Reshaping an antibody against LptC

The target is LptC, the periplasmic protein of the LPS export ABC transporter from Aequoribacter fuscus: MTRKRIQTIVLCVAAAIAWQFYDDIDMRDAPPELPRDMLQTYLKNSETVRFDTNGQAKDSVGAEEIRYFTGVARGELTNASISRTLTLSESWSASAMRGTVFEDNQTVELQGQVVLNHDSNDIQLTTDRLRLDLVKDIASTDAIVTLAHHGATTQSEGLTADLKQQSFHFTHKVTSVYAPLEP

The starting binder is an antibody Fv: VH: EVQLVESGGGLVQPGGSLRLSCAASGFTVRKYQMHWVRQAPGKGLEWVASINPEYDVSSYADSVKGRFTISADTSKNTAYLQMNSLRAEDTAVYYCARVGPYGPPVSEEEREKYRHYWGQGTLVTVSS VL: DIQMTQSPSSLSASVGDRVTITCRASQSKVYELAWYQQKPGKAPKLLIYSATTLQSGVPSRFSGSRSGTDFTLTISSLQPEDFATYYCQQRFLLRSTFGQGTKVEIK

A model of the two together, with the target as the first chain:
Amino acid sequence: MTRKRIQTIVLCVAAAIAWQFYDDIDMRDAPPELPRDMLQTYLKNSETVRFDTNGQAKDSVGAEEIRYFTGVARGELTNASISRTLTLSESWSASAMRGTVFEDNQTVELQGQVVLNHDSNDIQLTTDRLRLDLVKDIASTDAIVTLAHHGATTQSEGLTADLKQQSFHFTHKVTSVYAPLEP
Amino acid sequence: EVQLVESGGGLVQPGGSLRLSCAASGFTVRKYQMHWVRQAPGKGLEWVASINPEYDVSSYADSVKGRFTISADTSKNTAYLQMNSLRAEDTAVYYCARVGPYGPPVSEEEREKYRHYWGQGTLVTVSS
Amino acid sequence: DIQMTQSPSSLSASVGDRVTITCRASQSKVYELAWYQQKPGKAPKLLIYSATTLQSGVPSRFSGSRSGTDFTLTISSLQPEDFATYYCQQRFLLRSTFGQGTKVEIK
Repeated sequence: MTRKRIQTIVLCVAAAIAWQFYDDIDMRDAPPELPRDMLQTYLKNSETVRFDTNGQAKDSVGAEEIRYFTGVARGELTNASISRTLTLSESWSASAMRGTVFEDNQTVELQGQVVLNHDSNDIQLTTDRLRLDLVKDIASTDAIVTLAHHGATTQSEGLTADLKQQSFHFTHKVTSVYAPLEP
Repeated sequence: EVQLVESGGGLVQPGGSLRLSCAASGFTVRKYQMHWVRQAPGKGLEWVASINPEYDVSSYADSVKGRFTISADTSKNTAYLQMNSLRAEDTAVYYCARVGPYGPPVSEEEREKYRHYWGQGTLVTVSS
Repeated sequence: DIQMTQSPSSLSASVGDRVTITCRASQSKVYELAWYQQKPGKAPKLLIYSATTLQSGVPSRFSGSRSGTDFTLTISSLQPEDFATYYCQQRFLLRSTFGQGTKVEIK
């Protein structure tokens, strides 16, 4: 069984050790530099805020742990939370057990007990995986997803949501249930 | 049927260590958040630690961070709490719990995974 | 962490009374709010989850509500078996906090 999960610190140490002991590594093609996917920044219990051109907070990214890999412009987060202000009165926030931020295309992939809230509309979306396109403010998943709003619950396999326009397209096997009238 | 059985409690001196076990049956531990919650004699409930075994992600209360470690062995369907550097204020009954997903269930068929189950607790006494 | 301020800390009531217990969260980031009942020497028993959803087997006299950061447990007509201590619990990601508890005693 191959371990497919790359743990940033373990990978960095393993790469350094492999460099030392492998005679078949081409020393001229692999200079004594850290690998491109080496951990470059480690943050704990952090929150990063990005401001718009008017000096107002627009994006917030928080996590219990952030591992940033500068060479590939990728951030890996645990106990992650992300929020964005859409208008003065509208914002959304999302959280998950794990997140990956891809700075090059401004996308985020969330995994594990994903919760997305649209604060002004009392909308809560839950799923196992969620992709966020921060350029278009689009959330999407091909996993089972549940959306709760004012006592109504809708479940489907797959969803695409435009968070600016507040439109939600449920893809397959759509089921809707109003809140239980009696427990 | 779902059951959680804690074990490993006992009397220990300050600075000592104990490992608590929470053996689960009737469900797969990997699929649920598992919590440790403690209650000191005559006091309220205090969350201690949580784990999502599927993603191997954990969180700890500030009062125990650095001293306690939560883990899960999915092959044994068991969660653990390793308690090091124990202090008198750690004296409590320790409960293991399985907690449900967020949000309400979509159907009656799914209600079972939203149920919370608690063990009966195991006593840890830290005293000289 | 999100603090849960539970009130009152204790109350005295008679059978048949309407009882209200409140928890106030320090932040709006509450993914899950649960209410528990605990009797001496027993593990807590879940009454309500998702702030308003009644757990199976729990009498309908128990209800929960939410208004912003204020969460309320109501017992519409107190019964003899309801004299116990009640706790709220919030969850956010893998973190959690409990309210301080409310002891409901016979008047």

The site lies mostly on LptC's strands. At the outset, the antibody's CDR-H2 and CDR-L3 loops gather around target Met97, while CDR-H3 reaches across Val115 toward Thr153 and Gln155. Binder residues are marked HC or LC for heavy or light chain, and unmarked residues belong to the target. Numbering is sequential along each chain, not by an antibody scheme.

Every structure and outcome here is a computed prediction, with nothing measured in a lab. Each candidate is built on and compared with the template, the best design so far.

The first candidate pairs HC N52T with HC E110R. HC Asn52 in CDR-H2 rests on Met97, while HC Glu110 in CDR-H3 only grazes Gln155. After these substitutions, the binder is predicted to bind far more loosely, and the template stays. No reliable pose emerges, so either the branched threonine or the charge reversal could be responsible.

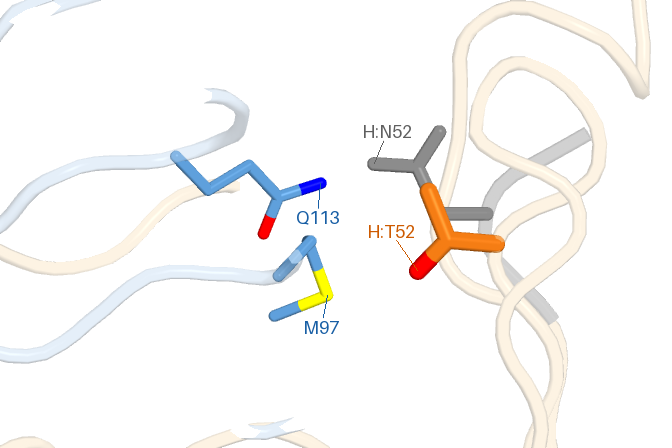
HC N52T near Met97 and Gln113, with the old side chain in gray, the new one in orange and target residues in blue. In every panel, a dashed line is a polar contact in that particular model; the text goes by what most predictions agree on, which may be fewer bonds.

Next come HC N52F and, in CDR-L3, LC L94Y. Both old residues lean on Met97. With this pair, the binder is predicted to hold the target more firmly, and the candidate becomes the template. HC Phe52 covers Met97 and Gln113. LC Tyr94 packs against both and hydrogen bonds to Ser95 and the backbone of Ser95, Ala96 and Gln113, although neighboring LC Leu93 loses its packing. Aromatic rings suit methionine's polarizable sulfur, which may help, but the credit is shared.

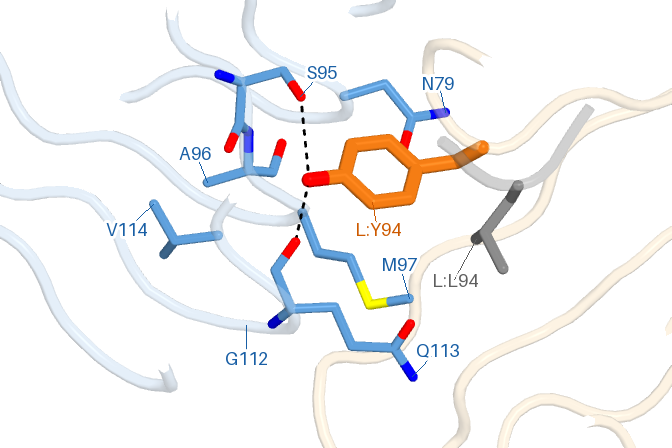
LC L94Y with Ser95, Ala96, Met97 and Gln113.

HC V106I is then tried with LC K29F. HC Val106 in CDR-H3 lies against Gln155 and Thr175, and LC Lys29 in CDR-L1 brushes Ser93 and Asn121. Here the substitutions sharply lower predicted binding, and neither is kept. The complex has no dependable pose. A greasy ring may be a poor match for that polar edge, but this pair alone cannot show it.

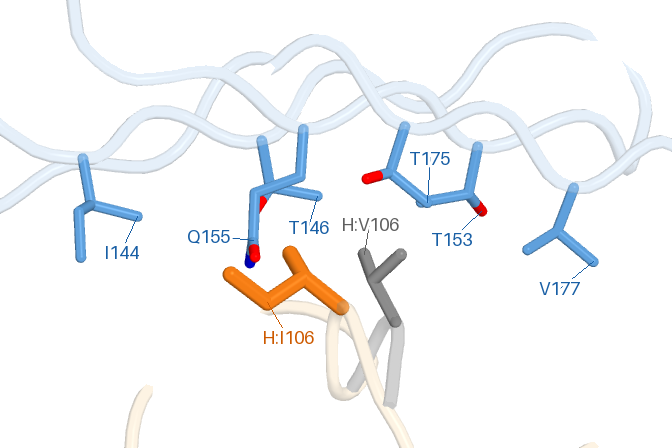
HC V106I, laid onto the earlier design's pose, near Thr153, Gln155 and Thr175.

Another candidate combines LC L93V with LC Y94L, restoring the original leucine at LC 94. LC Leu93 now hardly reaches Ser81 and Ser95, whereas LC Tyr94 makes its hydrogen bonds beside Met97. The modelled grip of this variant tightens, and it becomes the template. The pose shifts: LC Val93 settles on Asn79 and Met97, LC Leu94 touches Met97, HC Gln33 joins them there, and LC Phe92 reaches Ser81. Closer packing around the methionine seems to outweigh the lost hydrogen bonds.

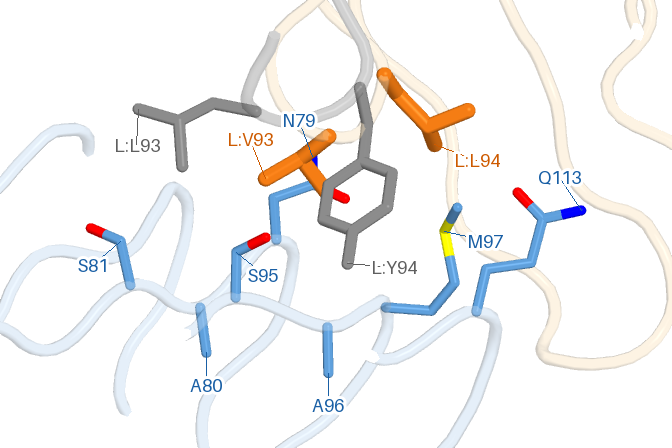
LC Y94L and LC L93V with Asn79, Ser81, Ser95 and Met97.

Now HC V106I is tested alone, with the valine sitting on Thr153 and Gln155. It is expected to leave the binder about as potent at binding as the template, which stays. The isoleucine also reaches Thr175 and Val177, without evident benefit. That casts suspicion on LC K29F for the earlier loss, though the template has changed since.

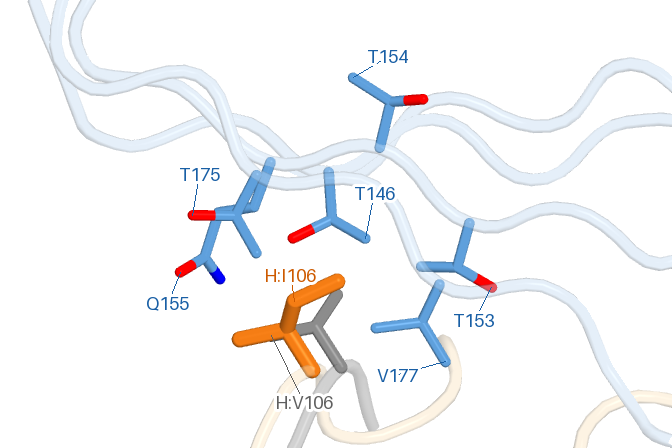
HC V106I with Thr153, Gln155, Thr175 and Val177.

HC F52L and HC Y102H follow. HC Phe52 covers Met97 and Gln113, and HC Tyr102 in CDR-H3 rests on Val115. After both substitutions, the binder is expected to bind more loosely, so they are dropped. The new residues touch the same partners as the old, leaving the decline unexplained by the contacts.

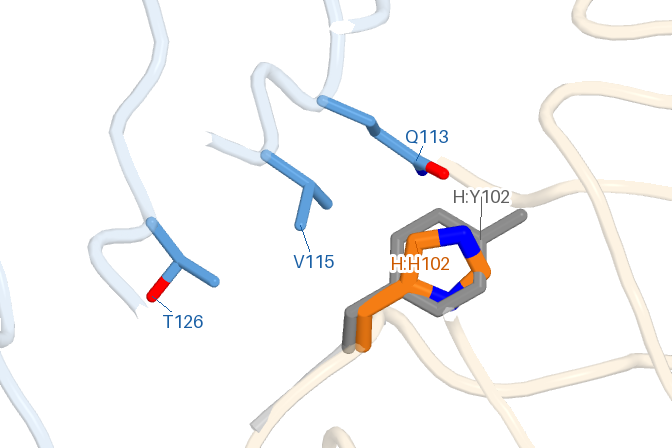
HC Y102H with Gln113, Val115 and Thr126.

The next pair is LC V30I and LC L94F. LC Val30 in CDR-L1 skims Asn121, and LC Leu94 meets Met97. With these, the binder is expected to hold the target far less firmly, and the template is unchanged. No pose is trustworthy. Since tyrosine fitted at LC 94 earlier, ring size alone is an unlikely explanation. Its hydroxyl, the new neighbor LC Val93 or the substitution at LC 30 could each matter.

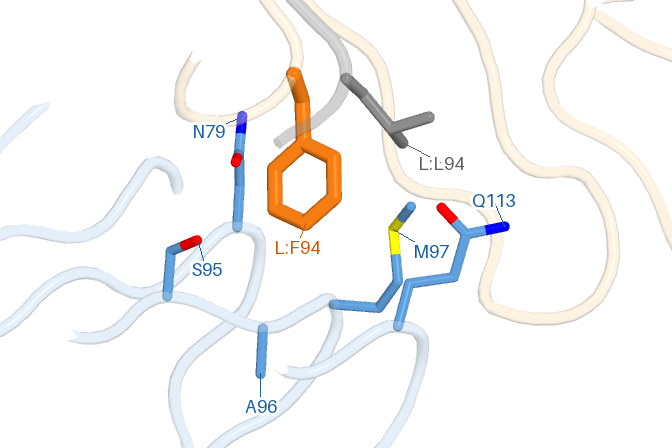
LC L94F near Asn79, Ser95 and Met97.

LC V30S changes only the valine that skims Asn121. Here the substitution keeps computed binding steady and is not adopted. The serine finds no lasting target contact, suggesting that the valine contributes little to the interface.

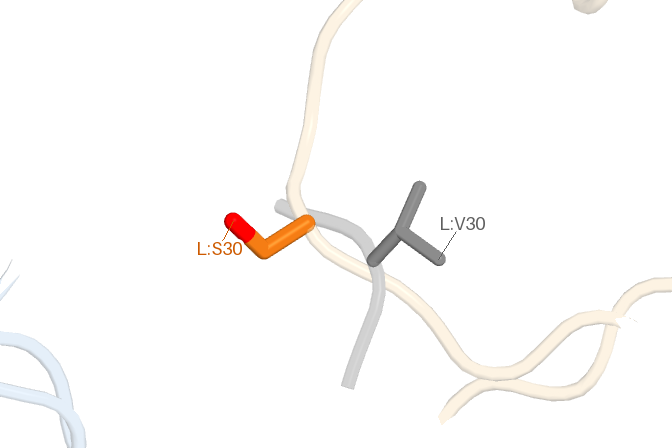
LC V30S, with no target residue close enough to be drawn.

HC Y55H arrives with HC P101G. HC Tyr55 in CDR-H2 lies across Met97, Arg98, Gln111 and Gly112 and makes a backbone hydrogen bond with Arg98, while HC Pro101 just brushes Gln113. This variant's predicted grip loosens greatly, and it is set aside without a reliable pose. Histidine offers less surface than tyrosine, and glycine could make CDR-H3 floppier. Either might account for the loss.

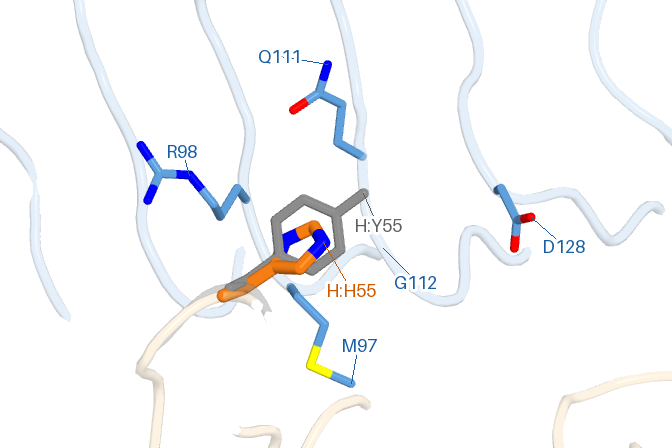
HC Y55H near Met97, Arg98, Gln111 and Gly112.

Then HC F52H is paired with LC V30G, replacing the ring on Met97 and Gln113 and the valine near Asn121. The pair is predicted to render the binder about equally potent at binding, so the template stands. HC His52 retains Met97 but not Gln113, and LC Gly30 grazes Ser95, Val115 and Asn117. Elsewhere, HC Tyr55 stops packing on Arg98 and HC Glu110 loses a hydrogen bond to Gln155. A smaller ring over the methionine appears sufficient in this combination.

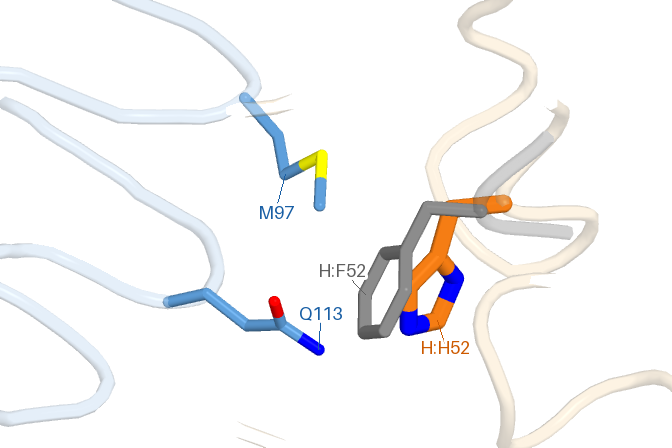
HC F52H with Met97 and Gln113.

HC V106I returns alongside LC Y31K. HC Val106 touches Thr153 and Gln155, and LC Tyr31 in CDR-L1 spans Ser95, Val115 and Asn117. After this pair, the binder is predicted to bind tighter, and both substitutions enter the template. HC Ile106 keeps the valine's partners, while LC Lys31 runs along Asn117 and forms a salt bridge with Asp119. Because the isoleucine alone made no difference on the same template, the lysine probably drives the gain, its long, positive side chain suiting this polar, acidic patch.

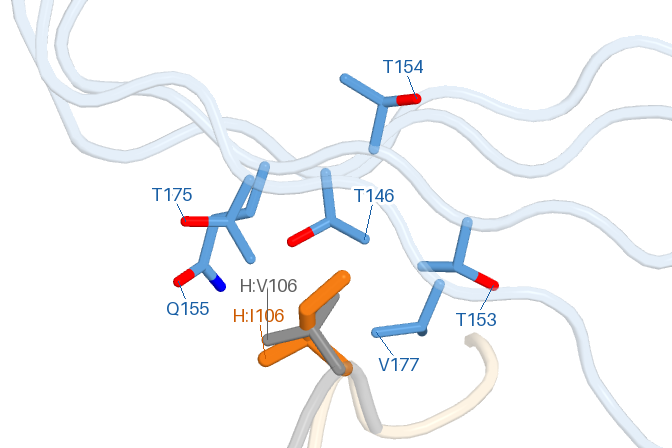
HC V106I with Thr153, Gln155 and neighboring target residues.

HC Y55N and HC Y102S replace two tyrosines, the first against Arg98, Gln111 and Gly112, the second on Val115. With both, the binder is predicted to hold the target much less firmly, and neither carries forward. There is no credible pose to inspect. Small polar side chains plausibly give up too much packing, though the two effects cannot be separated.

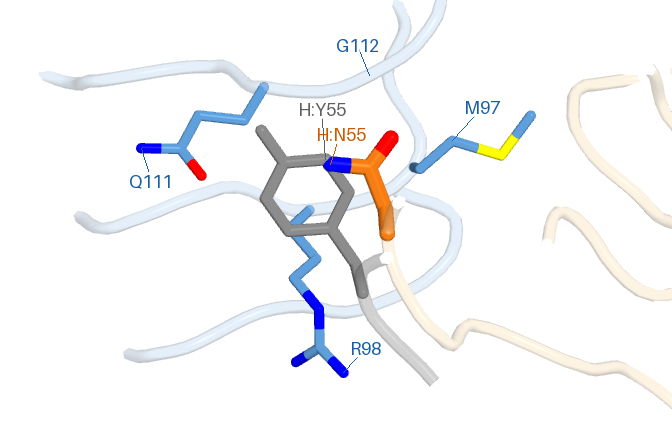
HC Y55N near Arg98, Gln111 and Gly112.

HC G103N adds a side chain where CDR-H3 passes lightly over Gln124 and Thr126. Here the substitution greatly lowers modelled binding, so the glycine stays. The asparagine hydrogen bonds to Thr126 and the backbone of Thr146, and LC Lys29 and LC Lys31 find new polar partners. However, HC Pro104 leaves Ala148, HC Val57 leaves Thr78, and the salt bridge to Asp119 breaks. The loop may need glycine's small size or backbone freedom to seat the antibody.

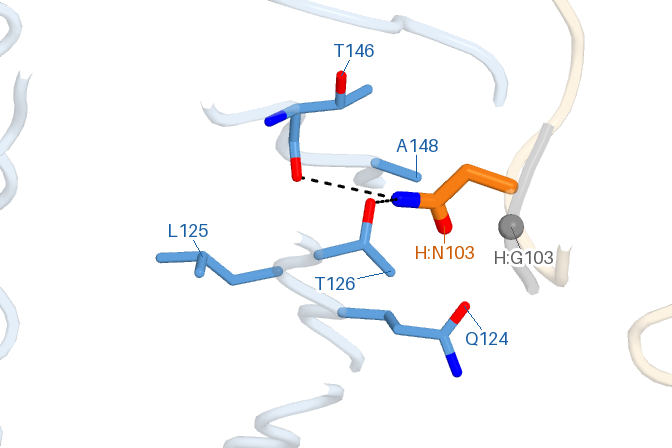
HC G103N with Gln124, Thr126, Thr146 and Ala148.

LC R95K alters a CDR-L3 arginine that forms a salt bridge with Glu64. The variant's expected grip neither tightens nor loosens, and the template keeps arginine. The lysine scarcely reaches Glu64, and LC Leu94 slips off Asn79. That salt bridge seems dispensable, at least while a positive charge remains.

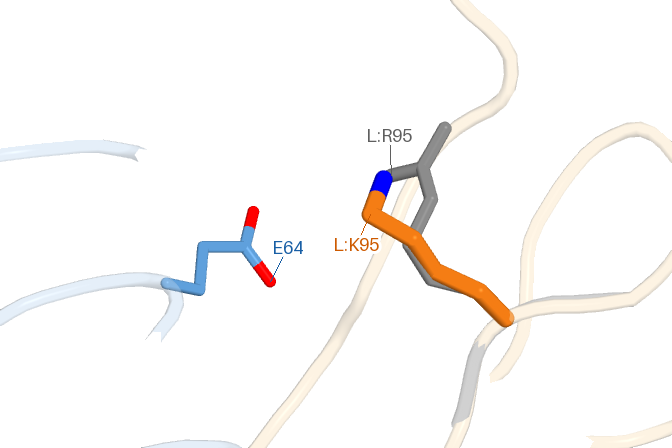
LC R95K with Glu64.

HC I106L is combined with LC K31Y. HC Ile106 rests on Thr153 and Gln155, while LC Lys31 engages Asn117 and Asp119. These substitutions are expected to render the binder far less potent at binding than the template, which is retained. The leucine adds Thr146, the tyrosine returns to Ser95, Val115 and Asn117 without the salt bridge, and HC Pro104 loses Ala148. The drop fits a preference for lysine at LC 31, but leucine's different branching could also disturb CDR-H3.

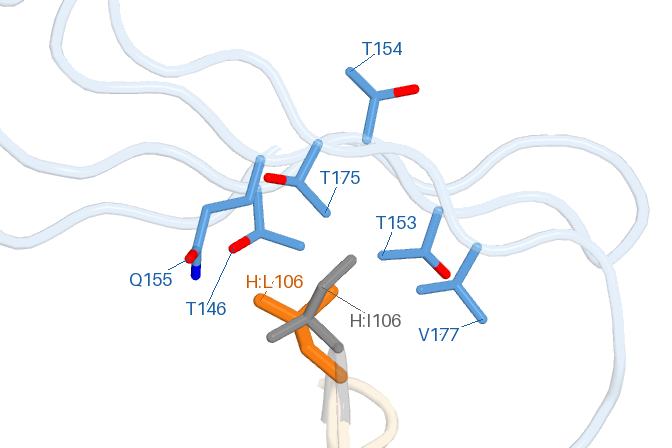
HC I106L with Thr146, Thr153 and Gln155.

Next are HC Y55R and HC P104G. The tyrosine lies against Arg98, Gln111 and Gly112, and the proline against Ala148. After these substitutions, the binder is expected to bind much more loosely, with no dependable pose, and both are discarded. An arginine beside target Arg98 could be repelled, while a second consecutive glycine could slacken CDR-H3.

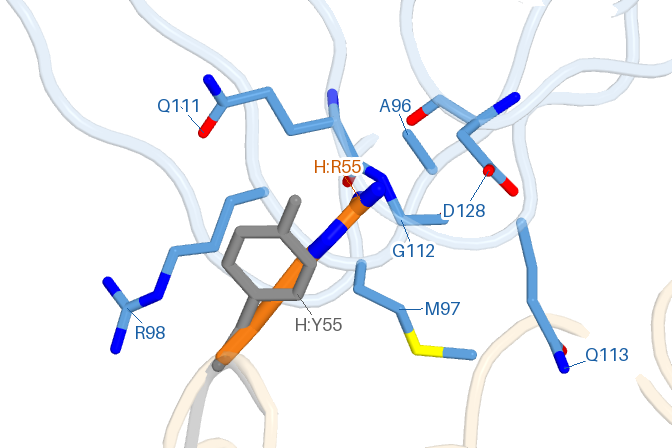
HC Y55R, laid onto the earlier design's pose, near Arg98, Gln111 and Gly112.

HC Y102P replaces the tyrosine resting on Val115. With it, the binder is predicted to hold the target more firmly, and this becomes the template. The proline packs against both Gln113 and Val115. Its compact nonpolar ring may fit snugly while stiffening the loop, a restraint that the histidine and serine tried here would not supply.

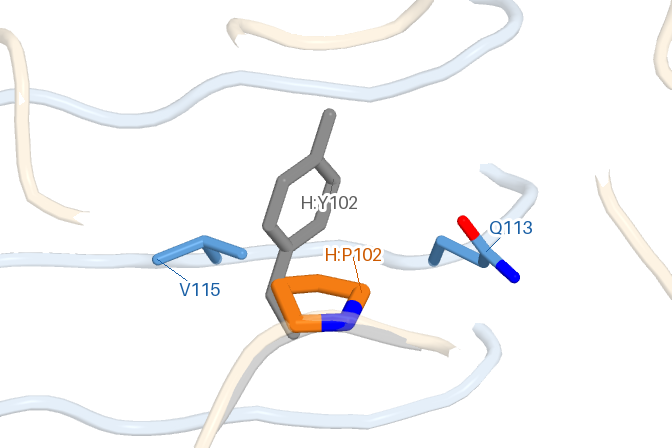
HC Y102P with Gln113 and Val115.

That candidate is the best overall, with a confidently modelled interface and far better predicted binding than the start. It carries HC N52F, Y102P and V106I, plus LC Y31K and L93V: VH: EVQLVESGGGLVQPGGSLRLSCAASGFTVRKYQMHWVRQAPGKGLEWVASIFPEYDVSSYADSVKGRFTISADTSKNTAYLQMNSLRAEDTAVYYCARVGPPGPPISEEEREKYRHYWGQGTLVTVSS VL: DIQMTQSPSSLSASVGDRVTITCRASQSKVKELAWYQQKPGKAPKLLIYSATTLQSGVPSRFSGSRSGTDFTLTISSLQPEDFATYYCQQRFVLRSTFGQGTKVEIK

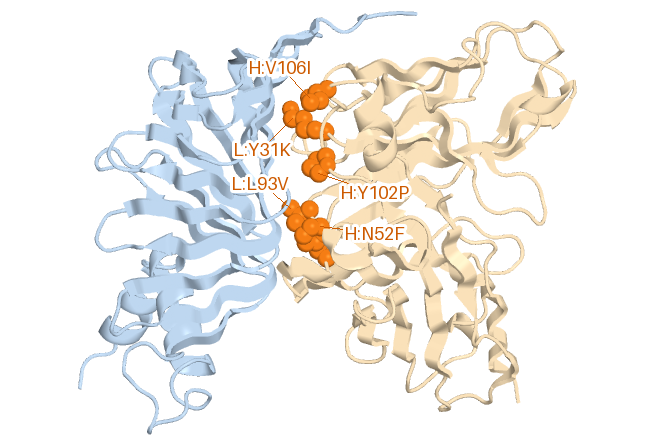
The whole final complex, with the target in pale blue, the binder in pale orange and side chains that differ from the start as orange spheres.

For this target, the predictions favor close packing around Met97: an aromatic ring at HC 52 and valine and leucine at LC 93 and 94, supported by HC Gln33 and HC Val57. They also favor keeping HC Tyr55 against Arg98, Gln111 and Gly112, although it was only ever replaced alongside another residue. On the polar side, HC Gln33 hydrogen bonds to Gln113, and HC Ser59 and HC Lys65 engage Glu64.

In CDR-H3, the modelled preference is for proline at HC 102 over Gln113 and Val115, glycine at HC 103, and valine or isoleucine at HC 106 near Gln155. Lysine is favored at LC 31 beside Asn117, though its salt bridge to Asp119 is absent from the final model. LC 30 tolerates small residues, and LC 95 accepts arginine or lysine.

The clearest thing to avoid is asparagine at HC 103, where new hydrogen bonds come with much weaker predicted binding. Paired substitutions also urge caution about trading HC Pro101 or HC Pro104 for glycine, or placing phenylalanine at LC 29 or LC 94.